Shaping an antibody against the phosphocarrier protein HPr

The surface we are looking at is mostly helical. It combines a hydrophobic patch of valine, phenylalanine and leucine with a run of glutamates and glutamines, and it is bordered by loops and the tail of the chain. It belongs to our target, the histidine-containing phosphocarrier protein HPr from Leptospiraceae, and the binder that covers it is an antibody Fv.

Here is the target: MKQIQLKIREDSTGLHARPASLFVKVAASFPCEIFVIKDDIEVNGKSIMGLMMLALGPGTVFSVKAEGKMEEEALQALETLVVQNFETNAK

And here is the starting binder: VH: EVQLVQSGAEVKKPGSSVKVSCKASGGTDPLYTVSWVRQAPGQGLEWMGAILALFQLANYAQKFQGRVTITADESTSTAYMELSSLRSEDTAVYYCARKDLRKKTPDYWGQGTLVTVSS VL: NFMLTQPHSVSESPGKTVTISCTRSSGSITSHYVQWYQQRPGSAPTTVIYENNKRPSGVPDRFSGSIDSSSNSASLTISGLKTEDEADYYCQSYDSYSRERIFGGGTKLTVL

Structure prediction before any mutation:
Amino acid sequence: MKQIQLKIREDSTGLHARPASLFVKVAASFPCEIFVIKDDIEVNGKSIMGLMMLALGPGTVFSVKAEGKMEEEALQALETLVVQNFETNAK
Amino acid sequence: EVQLVQSGAEVKKPGSSVKVSCKASGGTDPLYTVSWVRQAPGQGLEWMGAILALFQLANYAQKFQGRVTITADESTSTAYMELSSLRSEDTAVYYCARKDLRKKTPDYWGQGTLVTVSS
Amino acid sequence: NFMLTQPHSVSESPGKTVTISCTRSSGSITSHYVQWYQQRPGSAPTTVIYENNKRPSGVPDRFSGSIDSSSNSASLTISGLKTEDEADYYCQSYDSYSRERIFGGGTKLTVL
């Protein structure tokens, strides 16, 4: 089991449906269990509905926990996604 | 088993750019990373960055931020590393390394690409 | 970034055991997994240890990895040394602050 603390960037619009969908897609690609925690509320990180319920706005601090195979790789990918404000290299 | 074949050696002038390719052959899972690691003559290994290919999600070492771009083309099973504003200290062997995230296999390394930067 | 410090060189006779250290300068060695790579002259690196102490398929069990939290270090131990083990060895870990992979400076193993 590994856990990291992350922060939604202050210049973000928050974790609305599109960023949440991307987060879920990345999380779901890994075999490990993934959980997102804010204020002692834990939700399934592979569930769009669960993630949206946390209402992660700009500047919000939260935690991500991964348990199982490839847990460290999953956390590194999700950290990169959040830190880069859900931006990727377009083809 | 996966084999990585990199593009050939290059000689570049200072201030120019280089783009090194890394083509995978063999059956592969779509969930993989490709890292780029360089080694200057007589020196150790230096990580430059990596890409999670399925999502085009790249992460770069701070030293190279702004000069390096890492991409992947799923249709050709090829990753690329482009380094711009070349200097003599960029002379090195550049390696790609691929890790399949859903398999219990070691990472696979390409043969290396020598990039020489000279005036 | 933290540094991973390795001895510049080590040597030992065939059949003996060698241990290569990898000491983390700041933060805990236990925060992230440590990998070990072997690089023979003129060749690309290959993984001999991942996730602190796991061996990829094809790596002999005389290669082992360990973590010592009290000295803040990782170690690669090679028992029953063979001449083909003569190579450079690098440890590697992750720096969560910079989000980078950090390599140690490398250790040249000579088998006399």
């Amino acid at each position: 089991m590994k856990q990291i603390q992350l922060k939604i960037r202050e210049d973000s619009t928050g974790l609305h449906a599109r960023p949440a969908s991307l987060f879920v897609k990345v999380a779901a690609s890994f075999p490990c269990e993934i959980f997102v925690i804010k204020d002692d509320i834990e939700v399934n990180g592979k569930s769009i509905m669960g993630l949206m319920m946390l209402a992660l706005g700009p500047g919000t601090v939260f935690s991500v926990k991964a348990e199982g195979k490839m847990e460290e790789e999953a956390l590194q990918a999700l950290e990169t996604l959040v830190v880069q404000n859900f931006e990727t290299n377009a083809k | 088993e996966v084999q990585l074949v990199q593009s050939g050696a290059e000689v570049k002038k200072p201030g120019s750019s280089v783009k090194v390719s890394c083509k995978a052959s063999g059956g592969t899972d779509p969930l993989y990373t490709v890292s780029w690691v360089r080694q200057a003559p007589g020196q150790g290994l230096e990580w430059m960055g990596a890409i999670l290919a399925l999502f085009q999600l790249a992460n770069y070492a701070q030293k190279f931020q702004g000069r390096v771009t890492i991409t992947a083309d799923e249709s050709t099973s090829t990753a690329y590393m482009e380094l711009s504003s070349l200097r003599s200290e960029d002379t090195a062997v550049y390696y790609c390394a691929r890790k399949d995230l859903r398999k219990k296999t070691p990472d696979y390394w390409g043969q290396g690409t020598l990039v020489t930067v000279s005036s | 970034n933290f540094m991973l410090t390795q001895p510049h060189s080590v040597s030992e006779s065939p059949g003996k055991t060698v241990t290569i250290s990898c000491t983390r300068s700041s933060g805990s060695i236990t925060s992230h997994y440590v990998q070990w790579y072997q690089q023979r002259p003129g060749s690309a690196p290959t993984t001999v240890i991942y996730e602190n102490n796991k061996r990829p398929s094809g790596v002999p069990d005389r290669f082992s990895g360990s973590i010592d939290s009290s000295s803040n270090s990782a170690s690669l131990t090679i028992s029953g040394l063979k001449t083909e083990d003569e190579a450079d060895y690098y440890c590697q870990s992750y720096d969560s602050y910079s989000r980078e992979r950090i390599f140690g400076g490398g250790t040249k193993l000579t088998v006399l």

Every structure and every effect on binding here comes from computation, with no experiment behind it. Numbering runs sequentially along each chain. Binder residues are called heavy or light, and the others are the target's. Each round makes replacements in the best design so far, which we call the parent.

Round one combines heavy F55→L, heavy A58→T and light Y33→K. In the parent, heavy F55 rests against the target's K25, V26 and S29, the backbone of heavy A58 hydrogen-bonds to Q84, and light Y33 contacts K2 and E72. Given these replacements, predicted binding drops. The variant has no reliable modelled pose, and we cannot single out a culprit.

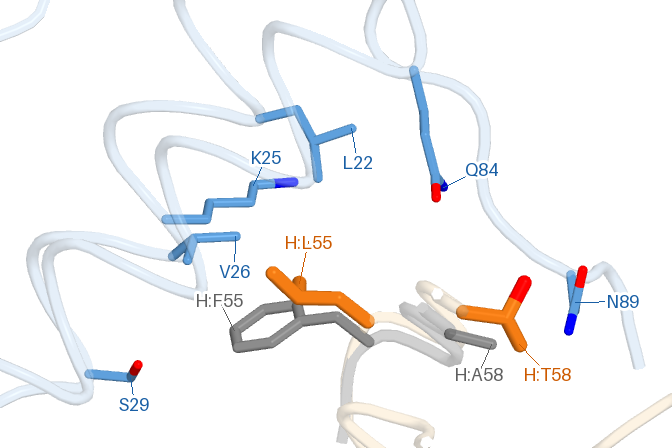
Heavy F55→L and A58→T are overlaid on the parent's pose near K25, V26, S29 and Q84, with old side chains gray, new ones orange and target residues blue. Each close-up shows one of several predicted models, with close polar atoms joined by dashes; the description keeps to bonds found in a majority of the models.

In round two, the binder is changed by light Y94→T. The tyrosine lies against Q76 and hydrogen-bonds to E79. What follows is a predicted impairment of binding. The new contacts are uncertain, but threonine is probably too short to cover the same surface.

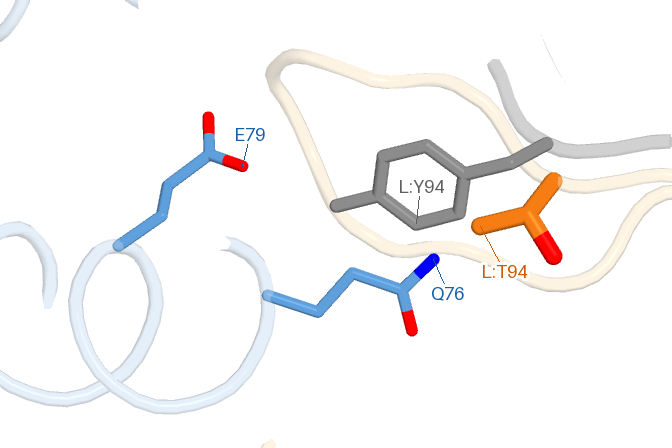
Light Y94→T is shown with the target's Q76 and E79.

Round three makes heavy F55→H, exchanging the ring that sits on K25, V26 and S29. Set against the parent, this variant is predicted to be a far stronger binder, and it becomes the new parent. Histidine stays against K25 and V26 and adds a hydrogen bond to S29. Heavy Q56 also reaches A90, while a few contacts elsewhere go. A ring with a polar nitrogen seems to suit this partly polar patch.

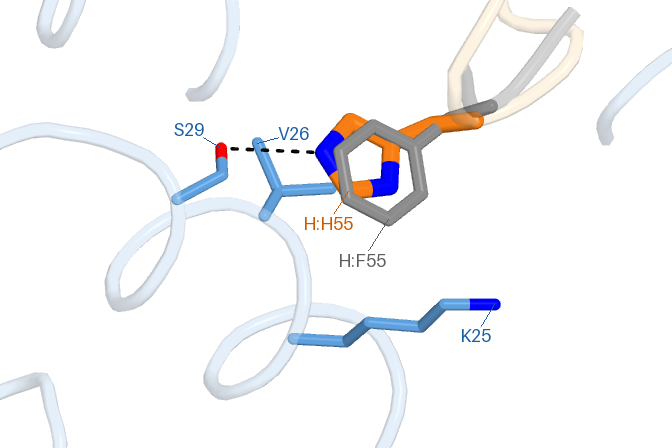
Heavy F55→H is shown with the target's K25, V26 and S29.

Round four tries heavy A58→L, where the backbone bonds to Q84. The replacement reduces predicted affinity. That bond survives and leucine touches N89, but heavy Y60 loses its bond to N89, and heavy L57 and N59 no longer nestle against T80. The extra bulk may unsettle its neighbours more than new contacts elsewhere can repay.

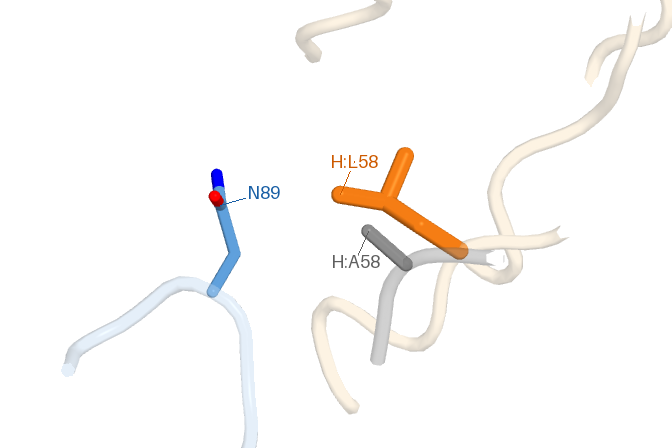
Heavy A58→L is shown beside the target's N89.

Round five is light R99→K, at an arginine lying across E79 and V83. With lysine there, modelled binding drops. Yet lysine keeps both contacts and adds a salt bridge to E79, so the contacts do not explain the loss.

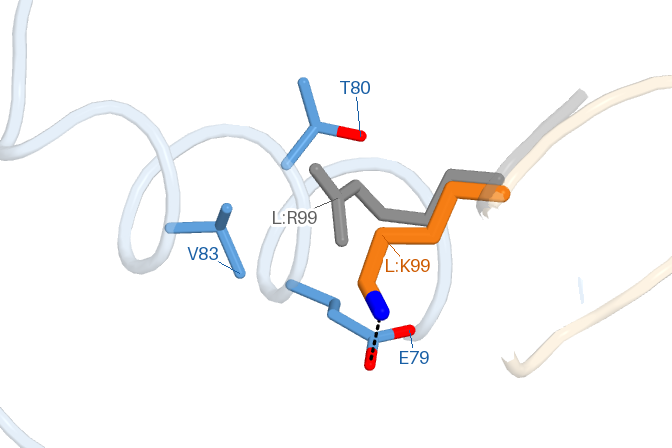
Light R99→K is shown with the target's E79, T80 and V83.

In round six, the binder is changed by light Y94→F and light S96→I. The tyrosine rests on Q76, and the serine just grazes E79. What follows is a large predicted impairment. Phenylalanine still meets Q76, and isoleucine reaches I4. The cost could lie in either lost hydroxyl or in the added bulk at light 96.

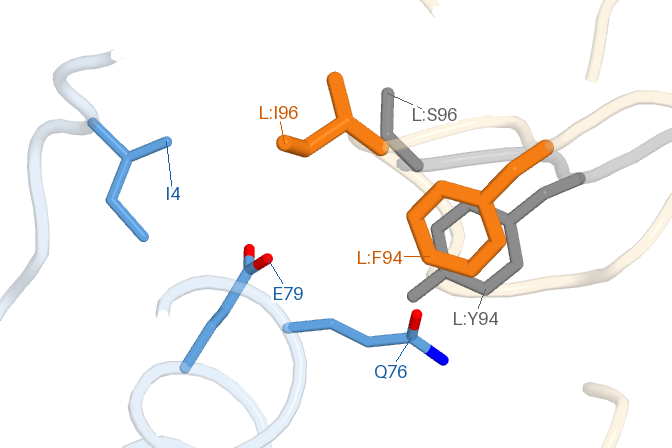
Light Y94→F and S96→I are shown with the target's I4, Q76 and E79.

Round seven makes heavy L101→I, where leucine only brushes F30, M70 and E73. The variant is predicted to bind about as well as the parent, which we keep. Isoleucine sits more closely on all three, but contacts elsewhere are both made and broken, and the changes may cancel.

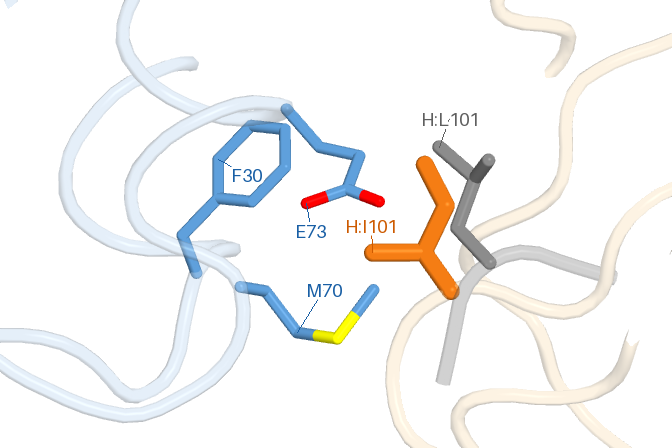
Heavy L101→I is shown with the target's F30, M70 and E73.

Round eight tries heavy Q56→I. This glutamine lies along N89 and A90 in the target's tail, with a backbone-to-backbone hydrogen bond to N89. The replacement sharply reduces predicted affinity, and no dependable pose emerges. Perhaps a branched, nonpolar side chain disturbs the pairing of the two backbones.

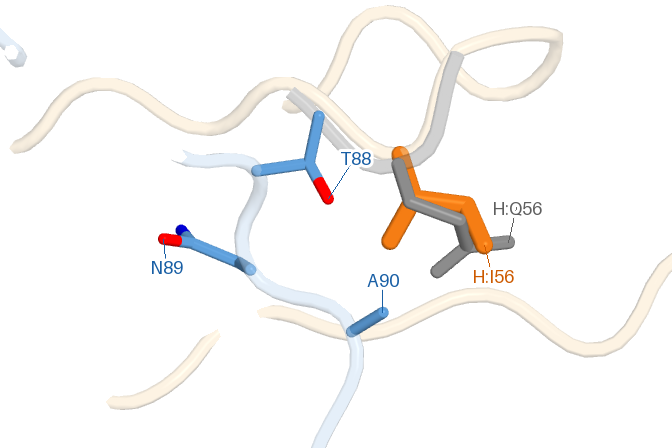
Heavy Q56→I is shown with the target's T88, N89 and A90.

Round nine pairs heavy K104→G with light R101→Y. Neither old residue has a lasting contact with the target in the parent. Given the pair, computed binding rises, and both are carried forward. The tyrosine hydrogen-bonds to Q76 and the glycine skims M70, while heavy L52 meets F30 and heavy K99 forms a salt bridge with E73. The bond to Q76 plausibly helps, though the two replacements cannot be judged separately.

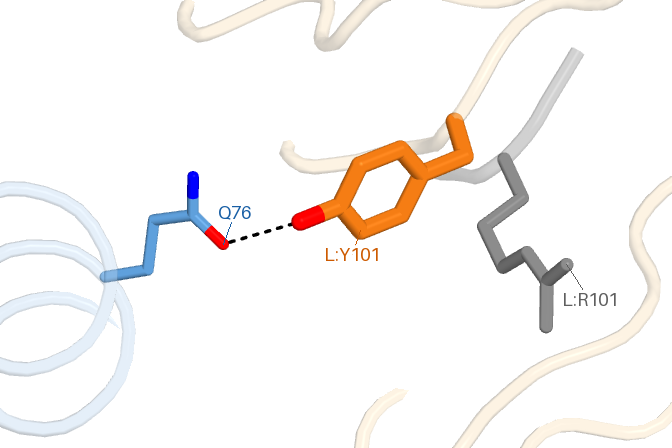
Light R101→Y is shown beside the target's Q76.

In round ten, the binder is changed by light H32→R, at a histidine that touches and hydrogen-bonds to E72. The prediction is essentially no net effect, so the parent stays. Arginine keeps the contact without the bond, which suggests that this bond matters little.

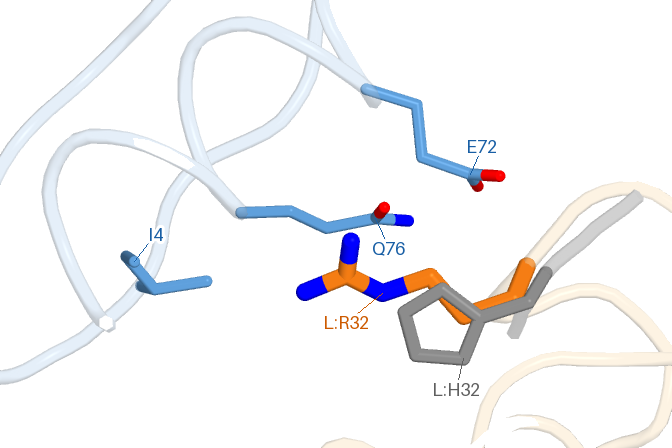
Light H32→R is shown with the target's I4, E72 and Q76.

Round eleven combines light Y94→F, on Q76, with light R99→D, on E79 and V83. Set against the parent, this variant is predicted to be a far weaker binder, and it cannot be placed with confidence. Aspartate may be repelled by E79, but light Y94→F also featured in round six and may share the blame.

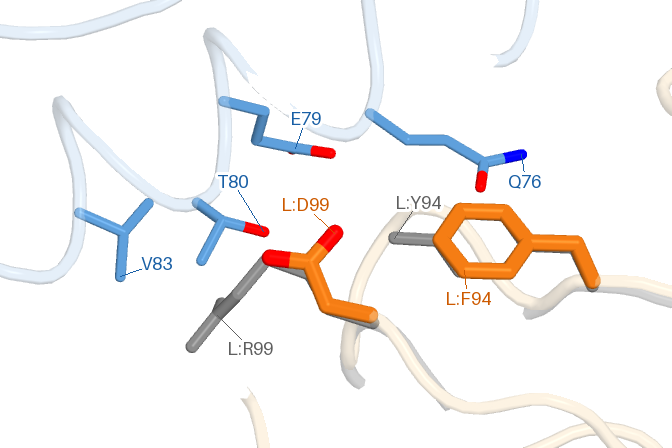
Light Y94→F and R99→D are overlaid on the parent's pose near the target's Q76, E79, T80 and V83.

Round twelve makes light Y33→Q, where the ring leans on E72. The replacement enhances predicted affinity and joins the parent. The glutamine is modelled with a backbone hydrogen bond to E72. A slimmer, neutral polar side chain may let the loop settle better against this acidic spot.

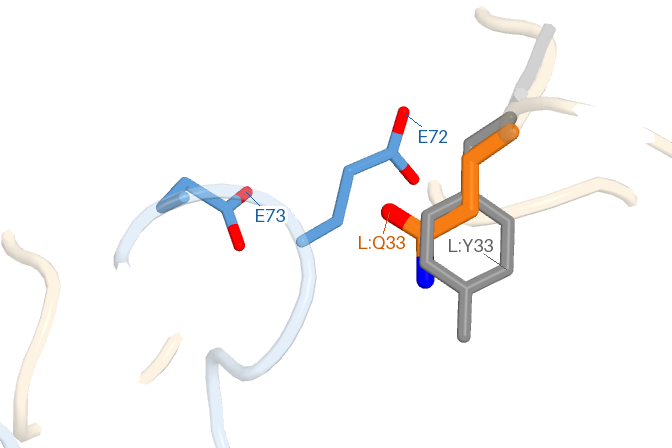
Light Y33→Q is shown with the target's E72 and E73.

Round thirteen tries light S96→Y, at the serine that hardly reaches E79. With this replacement, expected binding drops. Tyrosine contacts I4, as isoleucine did in round six. Both results fit the idea that this position prefers a small residue, even when a large one finds more to touch.

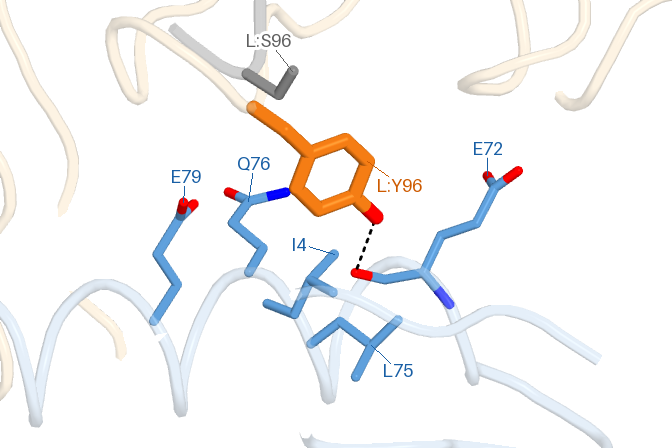
Light S96→Y is shown with the target's I4, L75, Q76 and E79.

In round fourteen, the binder is changed by light Q33→L and light Y94→T, at residues that engage E72 and Q76 respectively. What follows for predicted binding is impairment. Leucine holds no stable contact, threonine scarcely reaches Q76, and light Y101 loses its bond to Q76. The hold on this helix probably loosens at both positions, although light R99 gains contact with T80.

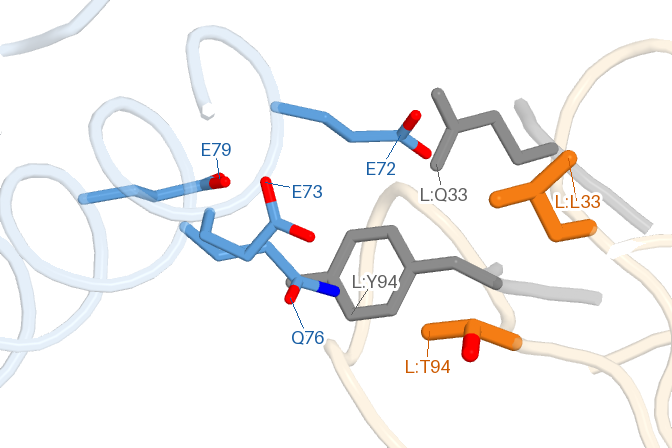
Light Q33→L and Y94→T are shown with the target's E72, E73, Q76 and E79.

Round fifteen brings heavy L31→Y, heavy R102→H and heavy G104→E. The leucine lies on S29 and F30, the arginine hydrogen-bonds with K69 and the backbone of S29, and the glycine grazes M70. Set against the parent, the variant is predicted to be a stronger binder, and all three are kept. Tyrosine rests on S29, histidine retains the bond to S29 while meeting P31, and glutamate forms a salt bridge with K69. Heavy L52 and H55 also gain contacts on the helix carrying S29. The charge pairing is an appealing explanation, but it is not tested alone.

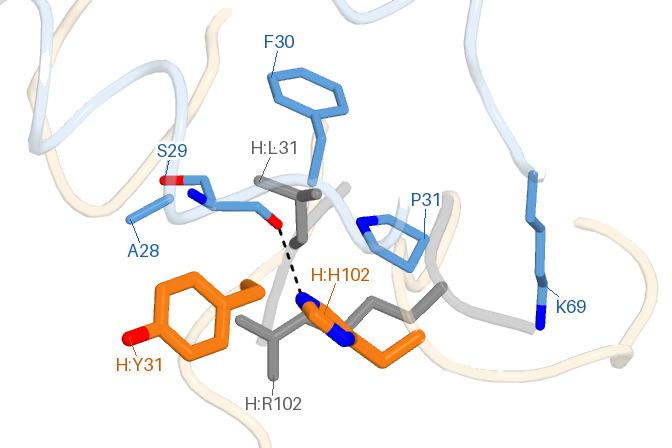
Heavy L31→Y and R102→H are shown with the target's S29, F30, P31 and K69.

Round sixteen makes light Y94→R, replacing the ring that covers Q76. The replacement greatly reduces predicted affinity. Arginine forms a salt bridge with E73 and a hydrogen bond to Q76, while light Y101 loses its own bond there. Arginine may be displacing a useful neighbour, and its polar contacts apparently cannot stand in for the fit of tyrosine.

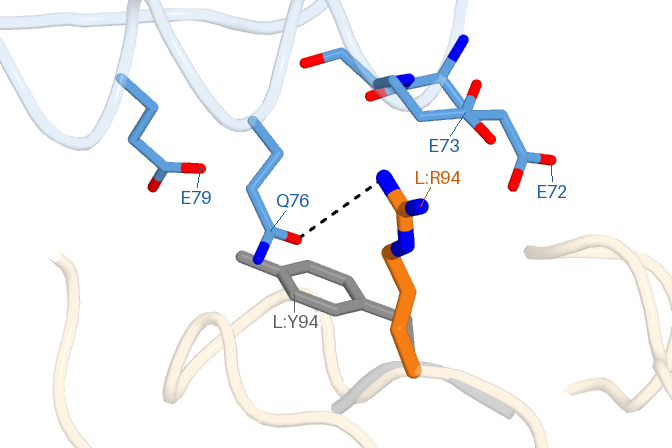
Light Y94→R is shown with the target's E72, E73, Q76 and E79.

Round seventeen tries heavy H55→W. The histidine lies on K25 and V26 and hydrogen-bonds to S29 and the backbone of K25. Given tryptophan, predicted binding stays about level, and the parent remains. Tryptophan reproduces all these contacts. Like histidine, and unlike phenylalanine, it has a ring nitrogen that can donate a hydrogen bond, which seems to matter more here than ring size.

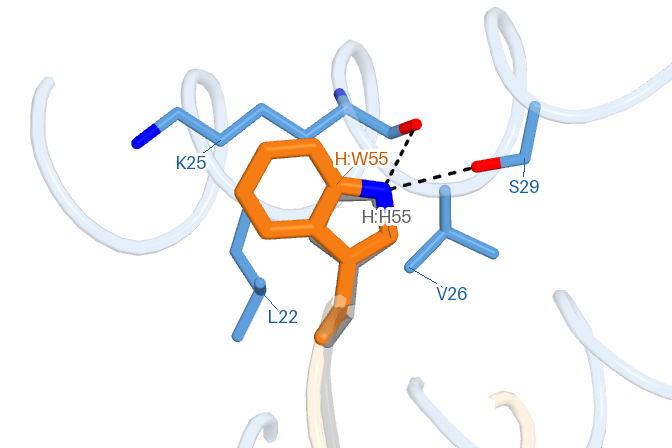
Heavy H55→W is shown with the target's L22, K25, V26 and S29.

The best design overall is therefore the one from round fifteen, which is predicted to bind far better than the start and has a confidently modelled interface. It carries heavy L31→Y, F55→H, R102→H and K104→E, together with light Y33→Q and R101→Y.

Here is its sequence: VH: EVQLVQSGAEVKKPGSSVKVSCKASGGTDPYYTVSWVRQAPGQGLEWMGAILALHQLANYAQKFQGRVTITADESTSTAYMELSSLRSEDTAVYYCARKDLHKETPDYWGQGTLVTVSS VL: NFMLTQPHSVSESPGKTVTISCTRSSGSITSHQVQWYQQRPGSAPTTVIYENNKRPSGVPDRFSGSIDSSSNSASLTISGLKTEDEADYYCQSYDSYSREYIFGGGTKLTVL

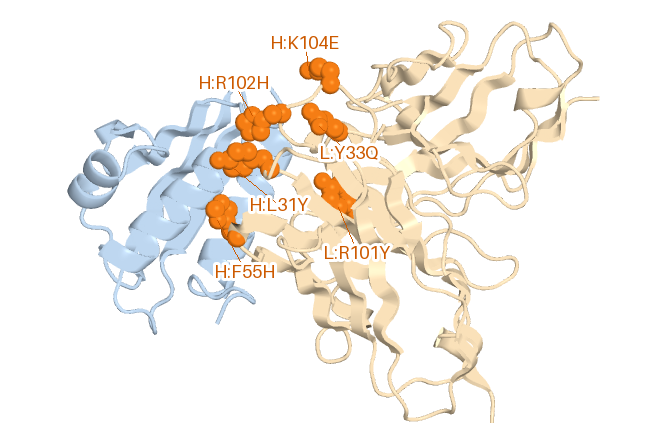
The whole final complex is shown with the target pale blue, the binder pale orange and the side chains that differ from the start as orange spheres.

So what does this target want from a binder? Most clearly, the predictions favor a hydrogen-bonding ring at heavy 55, either histidine or tryptophan, against K25, V26 and S29. Beside it, heavy L52, L57 and L101 cover the hydrophobic patch. Toward the target's tail, they favor glutamine at heavy 56 and a small alanine at heavy 58, whose backbones bond to N89 and Q84. On the acidic helix, they favor glutamine at light 33, tyrosine at light 94 and arginine at light 99. Tyrosines at light 101 and heavy 31, histidine at heavy 102 and a glutamate at heavy 104 facing K69 are supported only as parts of combinations.

The predictions tolerate isoleucine at heavy 101 and arginine at light 32. They argue against bulk at heavy 58 or light 96, isoleucine at heavy 56, and giving up light Y94 or light R99, even for a residue that offers a new salt bridge.